Side-chain replacements in a minibinder against ribosomal RNA large subunit methyltransferase H

The starting design was a 67-residue minibinder, with two helices and a long trailing loop, modelled against ribosomal RNA large subunit methyltransferase H from Deferribacter. All structures and binding outcomes here were computed, not measured.

Target sequence: MRIKIIIGAKITDRNLIELLKKYFKRLEVYHDIELIDFKSSGVESKDINKYKQFSRDCYLVGLDVEGKTMDSVTFAKKYLDNTFKDIAFLIGGADGLPNDLKKECNELFSLSKLTFCHEHALLVLAEQIYRGVMINKGHPYHK

Starting design: PLSPEERARLRAEFEAGVRAAYRRAARGEDAEAVDREIDRMFDELWRAENGGRPYTEEDLSNFRYRR

A model of the two together, with the target as the first chain:
Amino acid sequence: MRIKIIIGAKITDRNLIELLKKYFKRLEVYHDIELIDFKSSGVESKDINKYKQFSRDCYLVGLDVEGKTMDSVTFAKKYLDNTFKDIAFLIGGADGLPNDLKKECNELFSLSKLTFCHEHALLVLAEQIYRGVMINKGHPYHK
Amino acid sequence: PLSPEERARLRAEFEAGVRAAYRRAARGEDAEAVDREIDRMFDELWRAENGGRPYTEEDLSNFRYRR
Repeated sequence: MRIKIIIGAKITDRNLIELLKKYFKRLEVYHDIELIDFKSSGVESKDINKYKQFSRDCYLVGLDVEGKTMDSVTFAKKYLDNTFKDIAFLIGGADGLPNDLKKECNELFSLSKLTFCHEHALLVLAEQIYRGVMINKGHPYHK
Repeated sequence: PLSPEERARLRAEFEAGVRAAYRRAARGEDAEAVDREIDRMFDELWRAENGGRPYTEEDLSNFRYRR
């Protein structure tokens, strides 16, 4: 399956990049995975068009604090067990996802009721995807 | 280049190795040392399937291209 992570902020932290490389290197063994970052234009309609351009023909999961929560086993079975040909996880920038874009998502997903900055949300999501793949492969990484 | 059969054997050995390593961490072995061992296993598989070259930032899809 193809997994896209699309974030409306440029990623520049070198330590974050190294941690992301670790997870993405591992995940590419199992799936076609892409990280797409872009700088917010400050104009919601232009930003929405960029998210939609990069996520064309994908099942859309927007990350939002008001989205559904679930445990790692449920996440793995729902999103990572070849249920979709192409799935895109959308992460907002400093101002979150545009409201009109959230309405176009197939689902809204919440990592936690706590608020994360977008870079930490990206890292947590990458780890949860790795954990989900390990769960689906039966590796005792989880727990 | 690996044949389909050689690739399947390599991946089967890889999955068994990763599983055994995570099982050792779950039994209380040094989790950081086990994680580094697992990272080496992933790197070796990547190299075996990609002409011997290491995984780099340029392989992190679209990342370098946008910087």

On the binder's first helix, R11, E15, V18, R19 and Y22 faced a patch formed by target V29, Y30, Y130 and the loop around H139. On the second, D35 and D39 paired with a basic cluster of target K22, K25 and R26, while F42 lay among target R26, V29, Y30 and Y130. The binder's loop ran along the target helix bearing I17, K21, F24 and E28 and reached the neighbouring strand. Each mutant was made from the running best and compared with it.

Once R19E was in place, the binder was predicted to bind the target more tightly. The arginine, on the first helix, had hydrogen-bonded to the backbone of target K137 and leaned on target H139, whereas the glutamate only grazed target H139 and P140. These thinner contacts did not explain the gain, but new ones elsewhere may have contributed: binder D43, Y55 and L60 met target K25, F24 and L20, respectively. R19E was carried forward.

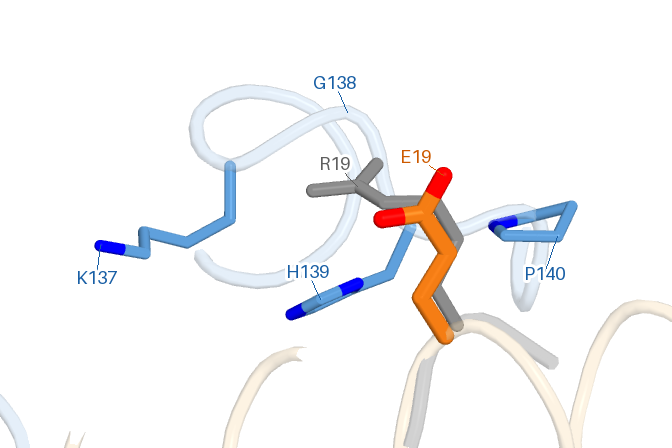
R19E, with the old side chain in gray, the new one in orange, and target K137, G138, H139 and P140 in blue. These views use one predicted model apiece and draw its polar contacts as dashes; the discussion ignores those that don't recur across predictions.

With D35M, the modelled complex seemed far more loosely bound. The aspartate, on the second helix, had formed salt bridges with target K22 and R26, and the mutant could not be placed reliably on the target. Methionine carries no charge, so losing those pairings was the likely cause. D35 stayed.

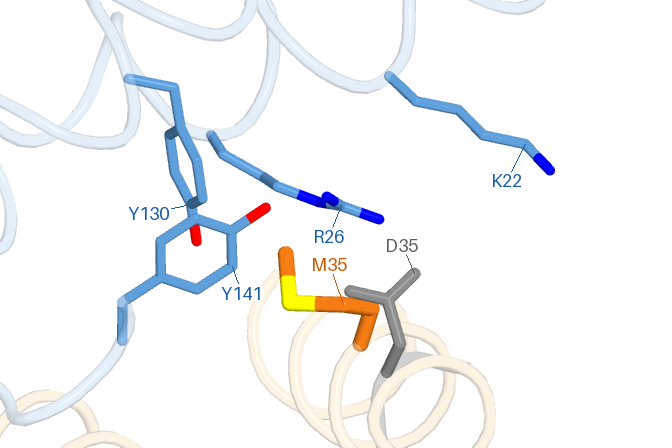
D35M beside target K22, R26, Y130 and Y141.

L60F left the binder's predicted binding about the same. In the binder's loop, phenylalanine rested against target L20, K21, F24 and L35, just as leucine had. Nearby, binder Y55 and E57 gave up some contact, while binder E15 picked up target K137. This largely nonpolar patch apparently accepted either side chain, and the running best kept L60.

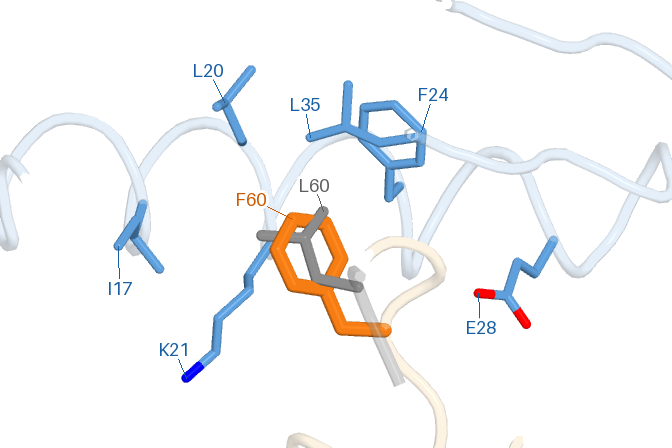
L60F among target L20, K21, F24 and L35.

Once V18M was introduced, the binder was predicted to hold the target more loosely. Valine on the first helix had touched target H139, and methionine reached target M134 as well. However, the binder moved on the target: its loop found new contacts, but D39 lost its salt bridge to target K25, and D43 and W46 lost their packing against target K25 and E28. The longer side chain may have bought its extra contact at the second helix's expense. V18 stayed.

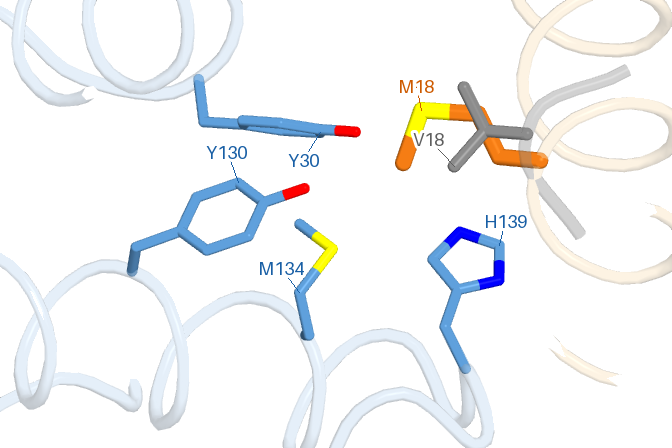
V18M near target Y30, Y130, M134 and H139.

With I38V and T56S together, the modelled complex seemed more tightly bound. Each replacement trimmed away one carbon. Before and after, position 38 on the second helix only brushed target R26 and Y130, and position 56 in the loop only brushed target K21. Binder Y55 lost contact with target F24. The contacts offered no explanation, and neither replacement could be credited alone. Both were carried forward.

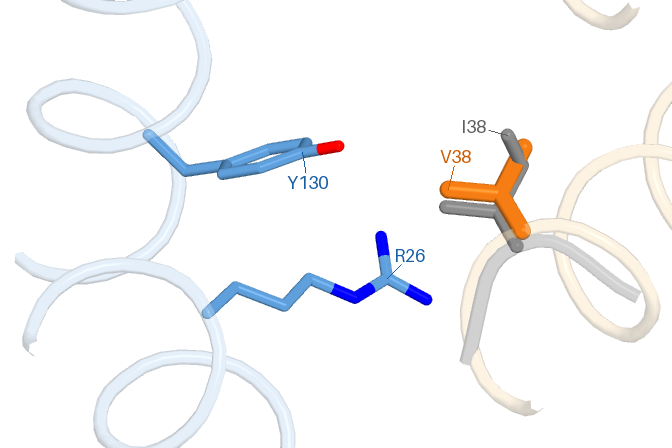
I38V next to target R26 and Y130.

S61W rendered the binder more potent in its predicted binding. In the running best, this loop serine had no consistent partner, whereas tryptophan lay against target I11, L35 and D37. The broad indole ring probably helped by covering surface that serine was too small to reach. S61W joined the running best.

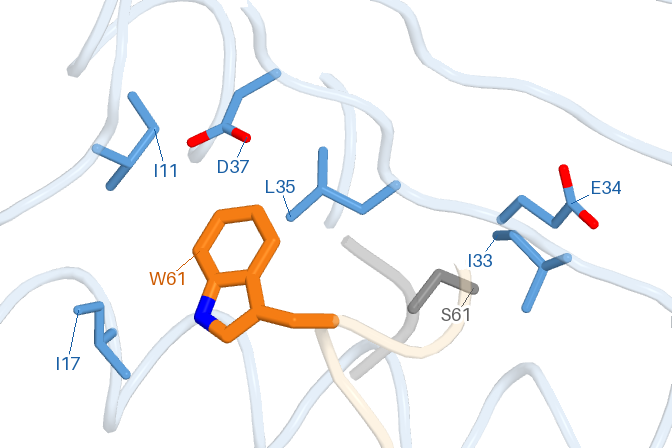
S61W with target I11, I17, L35 and D37.

Once Y22H was made, the binder was expected to bind more loosely. Histidine at this first-helix position kept the hydrogen bond to target Y130 and the contacts with target P140 and Y141, but lost the tyrosine's packing against target Y130 and M134. Binder R11 and F63 also lost packing against target V29 and I36. The larger ring thus appeared to supply something the hydrogen bond alone could not. Y22 stayed.

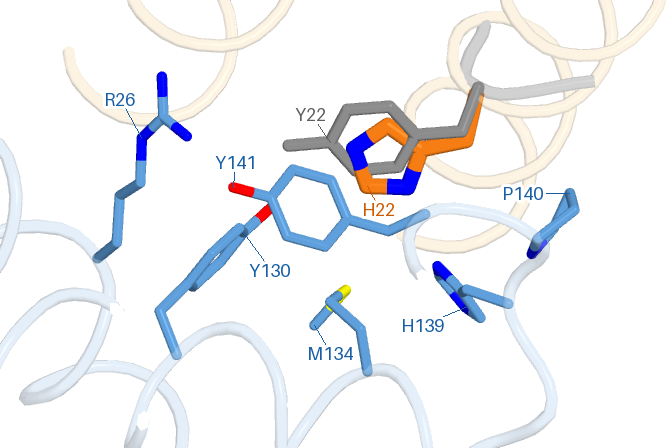
Y22H among target Y130, M134, P140 and Y141.

With D39Y and E57A, the modelled complex seemed far more loosely bound, and no dependable arrangement of the two chains emerged. D39 on the second helix had paired with target K25 and R26, while E57 in the loop had paired with target R14 and touched target I17. Removing both acids from a basic surface plausibly caused the drop, though their shares could not be separated. Neither replacement was kept.

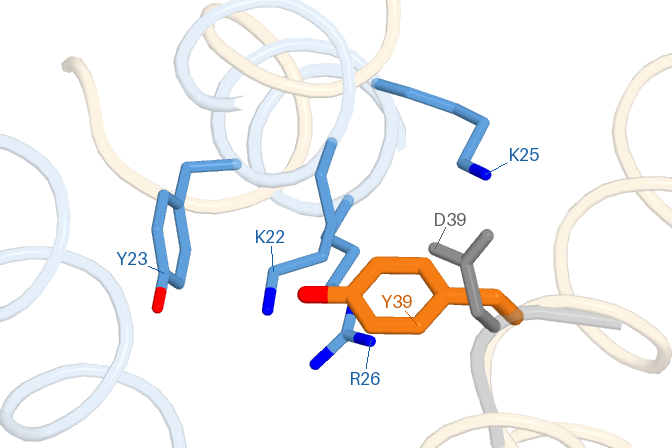
D39Y, laid onto the earlier design's pose, near target K22, Y23, K25 and R26.

Y55F with W61S rendered the binder less potent in its predicted binding. In the loop, phenylalanine still lay against target K21, F24 and K25, but without the hydroxyl it lost the hydrogen bond and contact with target E28. Serine gave up the tryptophan's contacts with target I11, L35 and D37. Since W61S undid an earlier gain, it could have accounted for the decline by itself, leaving the hydroxyl's value unsettled. Y55 and W61 stayed.

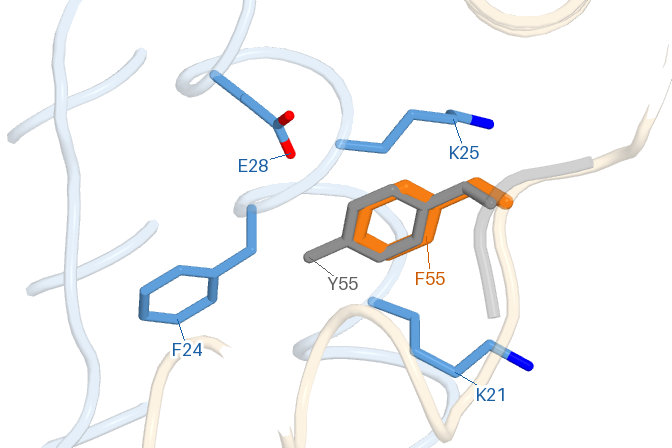
Y55F beside target K21, F24, K25 and E28.

Once L60S was in place, the binder was predicted to bind the target more loosely. Leucine had nestled among target L20, K21, F24 and L35. Serine kept only the packing against target F24, although it hydrogen-bonded to target E28 and its backbone bonded to that of target L35. Binder Y55 meanwhile lost its hold on target E28. The new hydrogen bonds, and extra contacts from binder E57 and W61, apparently did not make up for the missing nonpolar bulk. L60 stayed.

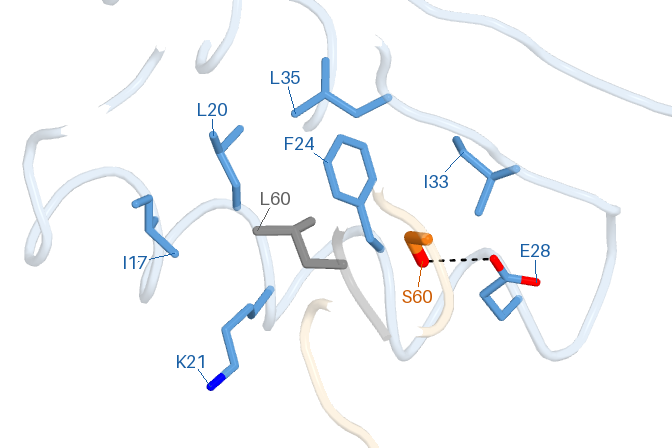
L60S with target L20, K21, F24, E28 and L35.

With V18I and W61R, the modelled complex seemed about as tightly bound as before. Isoleucine touched target H139 as valine had. Arginine traded the tryptophan's packing for a salt bridge to target D37 and a hydrogen bond to the backbone of target I11, while coming near the positive charge of target K10. Polar contacts may have substituted for the ring, though the two replacements could also have offset each other. The running best was unchanged.

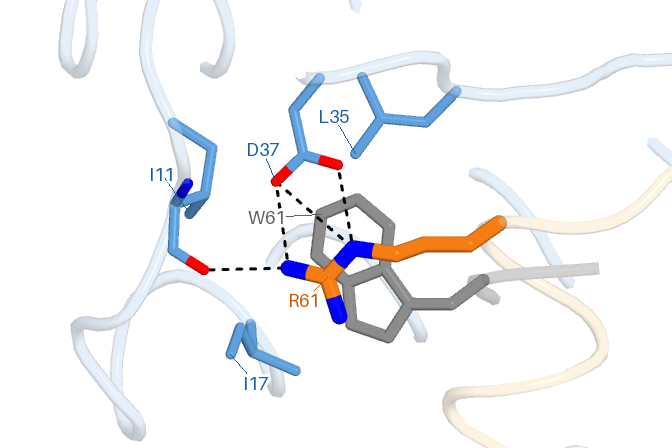
W61R near target I11, I17, L35 and D37.

E15R with Y55E rendered the binder far less potent in its predicted binding, and its position on the target became uncertain. E15 on the first helix had hydrogen-bonded to target Y30 and H139, and Y55 had spanned target K21, F24, K25 and E28. In the old arrangement, arginine would have sat near target K137 and glutamate near target E28, so repulsion may have compounded the lost contacts. Either replacement could have been responsible, and both were dropped.

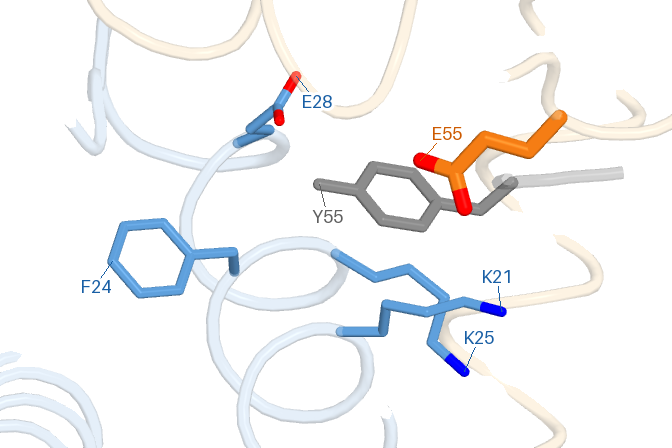
Y55E, laid onto the earlier design's pose, beside target K21, F24, K25 and E28.

Once F42Q was introduced, the binder was predicted to bind far more loosely. The phenylalanine on the second helix had sat among target R26, V29, Y30 and Y130. Glutamine instead lay against target K25 and R26, hydrogen-bonding to the backbone of the former. Binder V18 lost target H139, and binder D39 lost its salt bridge to target K25. A flexible polar side chain seemed unable to replace a ring that filled this site and perhaps steadied its neighbours. F42 stayed.

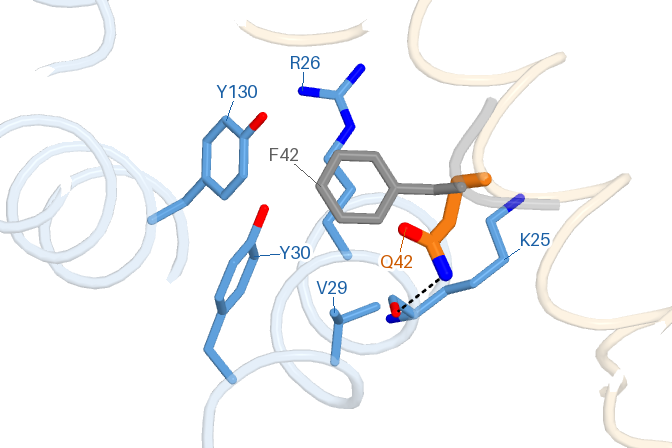
F42Q among target K25, R26, V29, Y30 and Y130.

With L60Y, the modelled complex seemed more loosely bound. Tyrosine kept target K21 and F24 and reached target I17, but lost target L20 and L35. Next to it, binder W61 came away from target I11 and L35. Since phenylalanine had been tolerated here, the hydroxyl was a plausible cause, although that earlier mutant lacked W61 and crowding between the rings was also possible. L60 stayed.

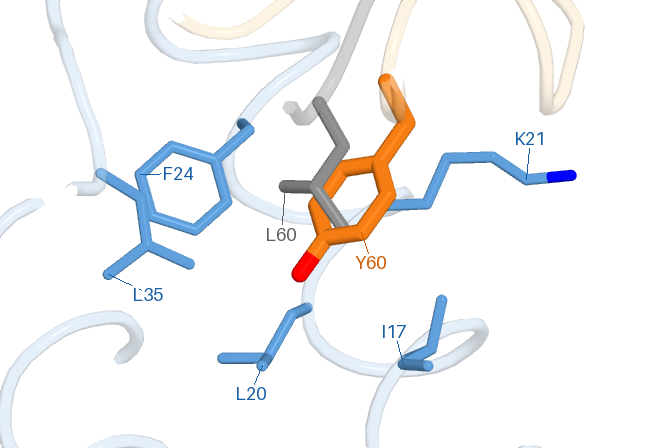
L60Y with target I17, L20, K21, F24 and L35.

D43Y rendered the binder far less potent in its predicted binding. The aspartate on the second helix had formed a salt bridge with target K25, whereas tyrosine found no lasting partner. The binder settled differently: despite new contacts from its D59 and W61, its D39 lost the salt bridge to target K25 and its Y55 lost the hydrogen bond to target E28. The acid probably helped hold the helix in position against that lysine. D43 stayed.

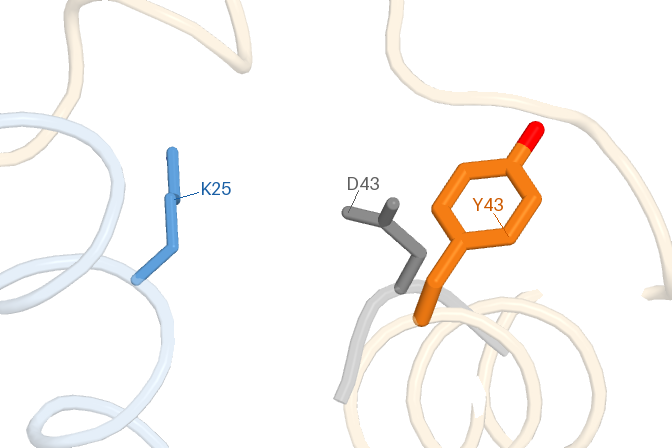
D43Y next to target K25.

Once R64E was made, the binder was predicted to bind much as before. The loop arginine had paired with target D37 but also sat near the positive target K10, and glutamate engaged neither. Losing an attraction and a repulsion together may have evened out. So may the changes nearby, where binder W61 and N62 gained target I17 and E34 while binder F63 lost target I36. R64 stayed.

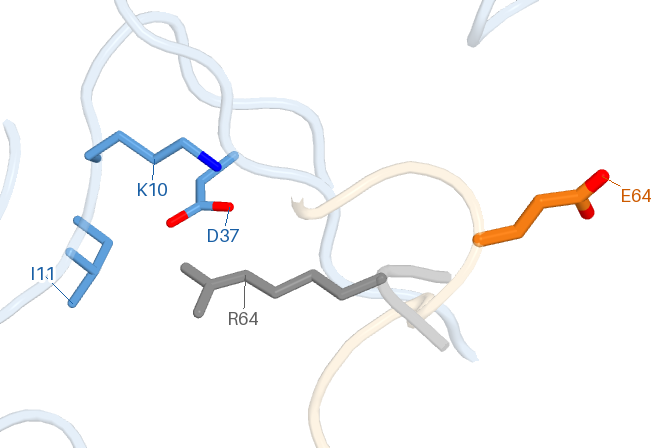
R64E near target K10, I11 and D37.

The best design overall carried R19E, I38V, T56S and S61W. It was predicted to bind far better than the starting design, with a confidently modelled interface.

Final design: PLSPEERARLRAEFEAGVEAAYRRAARGEDAEAVDREVDRMFDELWRAENGGRPYSEEDLWNFRYRR

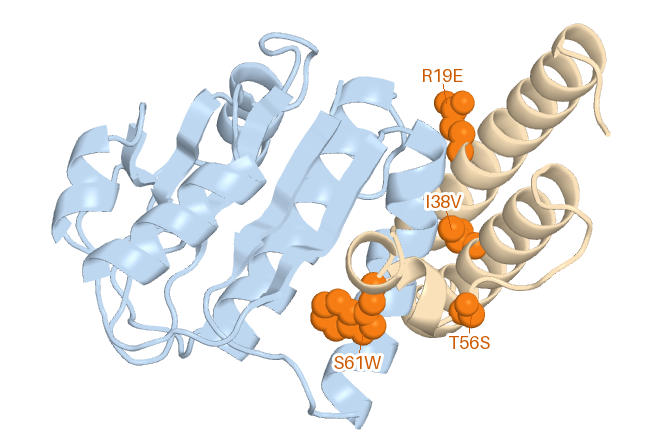
The whole final complex, with the target in pale blue, the binder in pale orange and the side chains that differ from the start as orange spheres.

For this target, the predictions favored a second helix with acids at binder positions 35, 39 and 43, facing target K22, K25 and R26, and a phenylalanine at 42 against target V29, Y30 and Y130. Bulky neutral side chains in place of those acids, or a polar one at 42, came with large predicted losses, though 39 was only changed together with 57. On the first helix they favored tyrosine over histidine at 22 and a compact branched side chain over methionine at 18.

In the binder's loop, they favored leucine or phenylalanine at 60 for the patch around target L20, F24 and L35, with serine and tyrosine best avoided. Position 61 called for a side chain large enough to reach target I11 and D37, namely tryptophan or possibly arginine, while 64 tolerated either charge. Binder E15, Y55 and E57 looked worth keeping, on the evidence of paired replacements only. The predictions also favored glutamate at 19 and the combination of V38 and S56, all at the fringe of the interface, for reasons their own contacts did not reveal.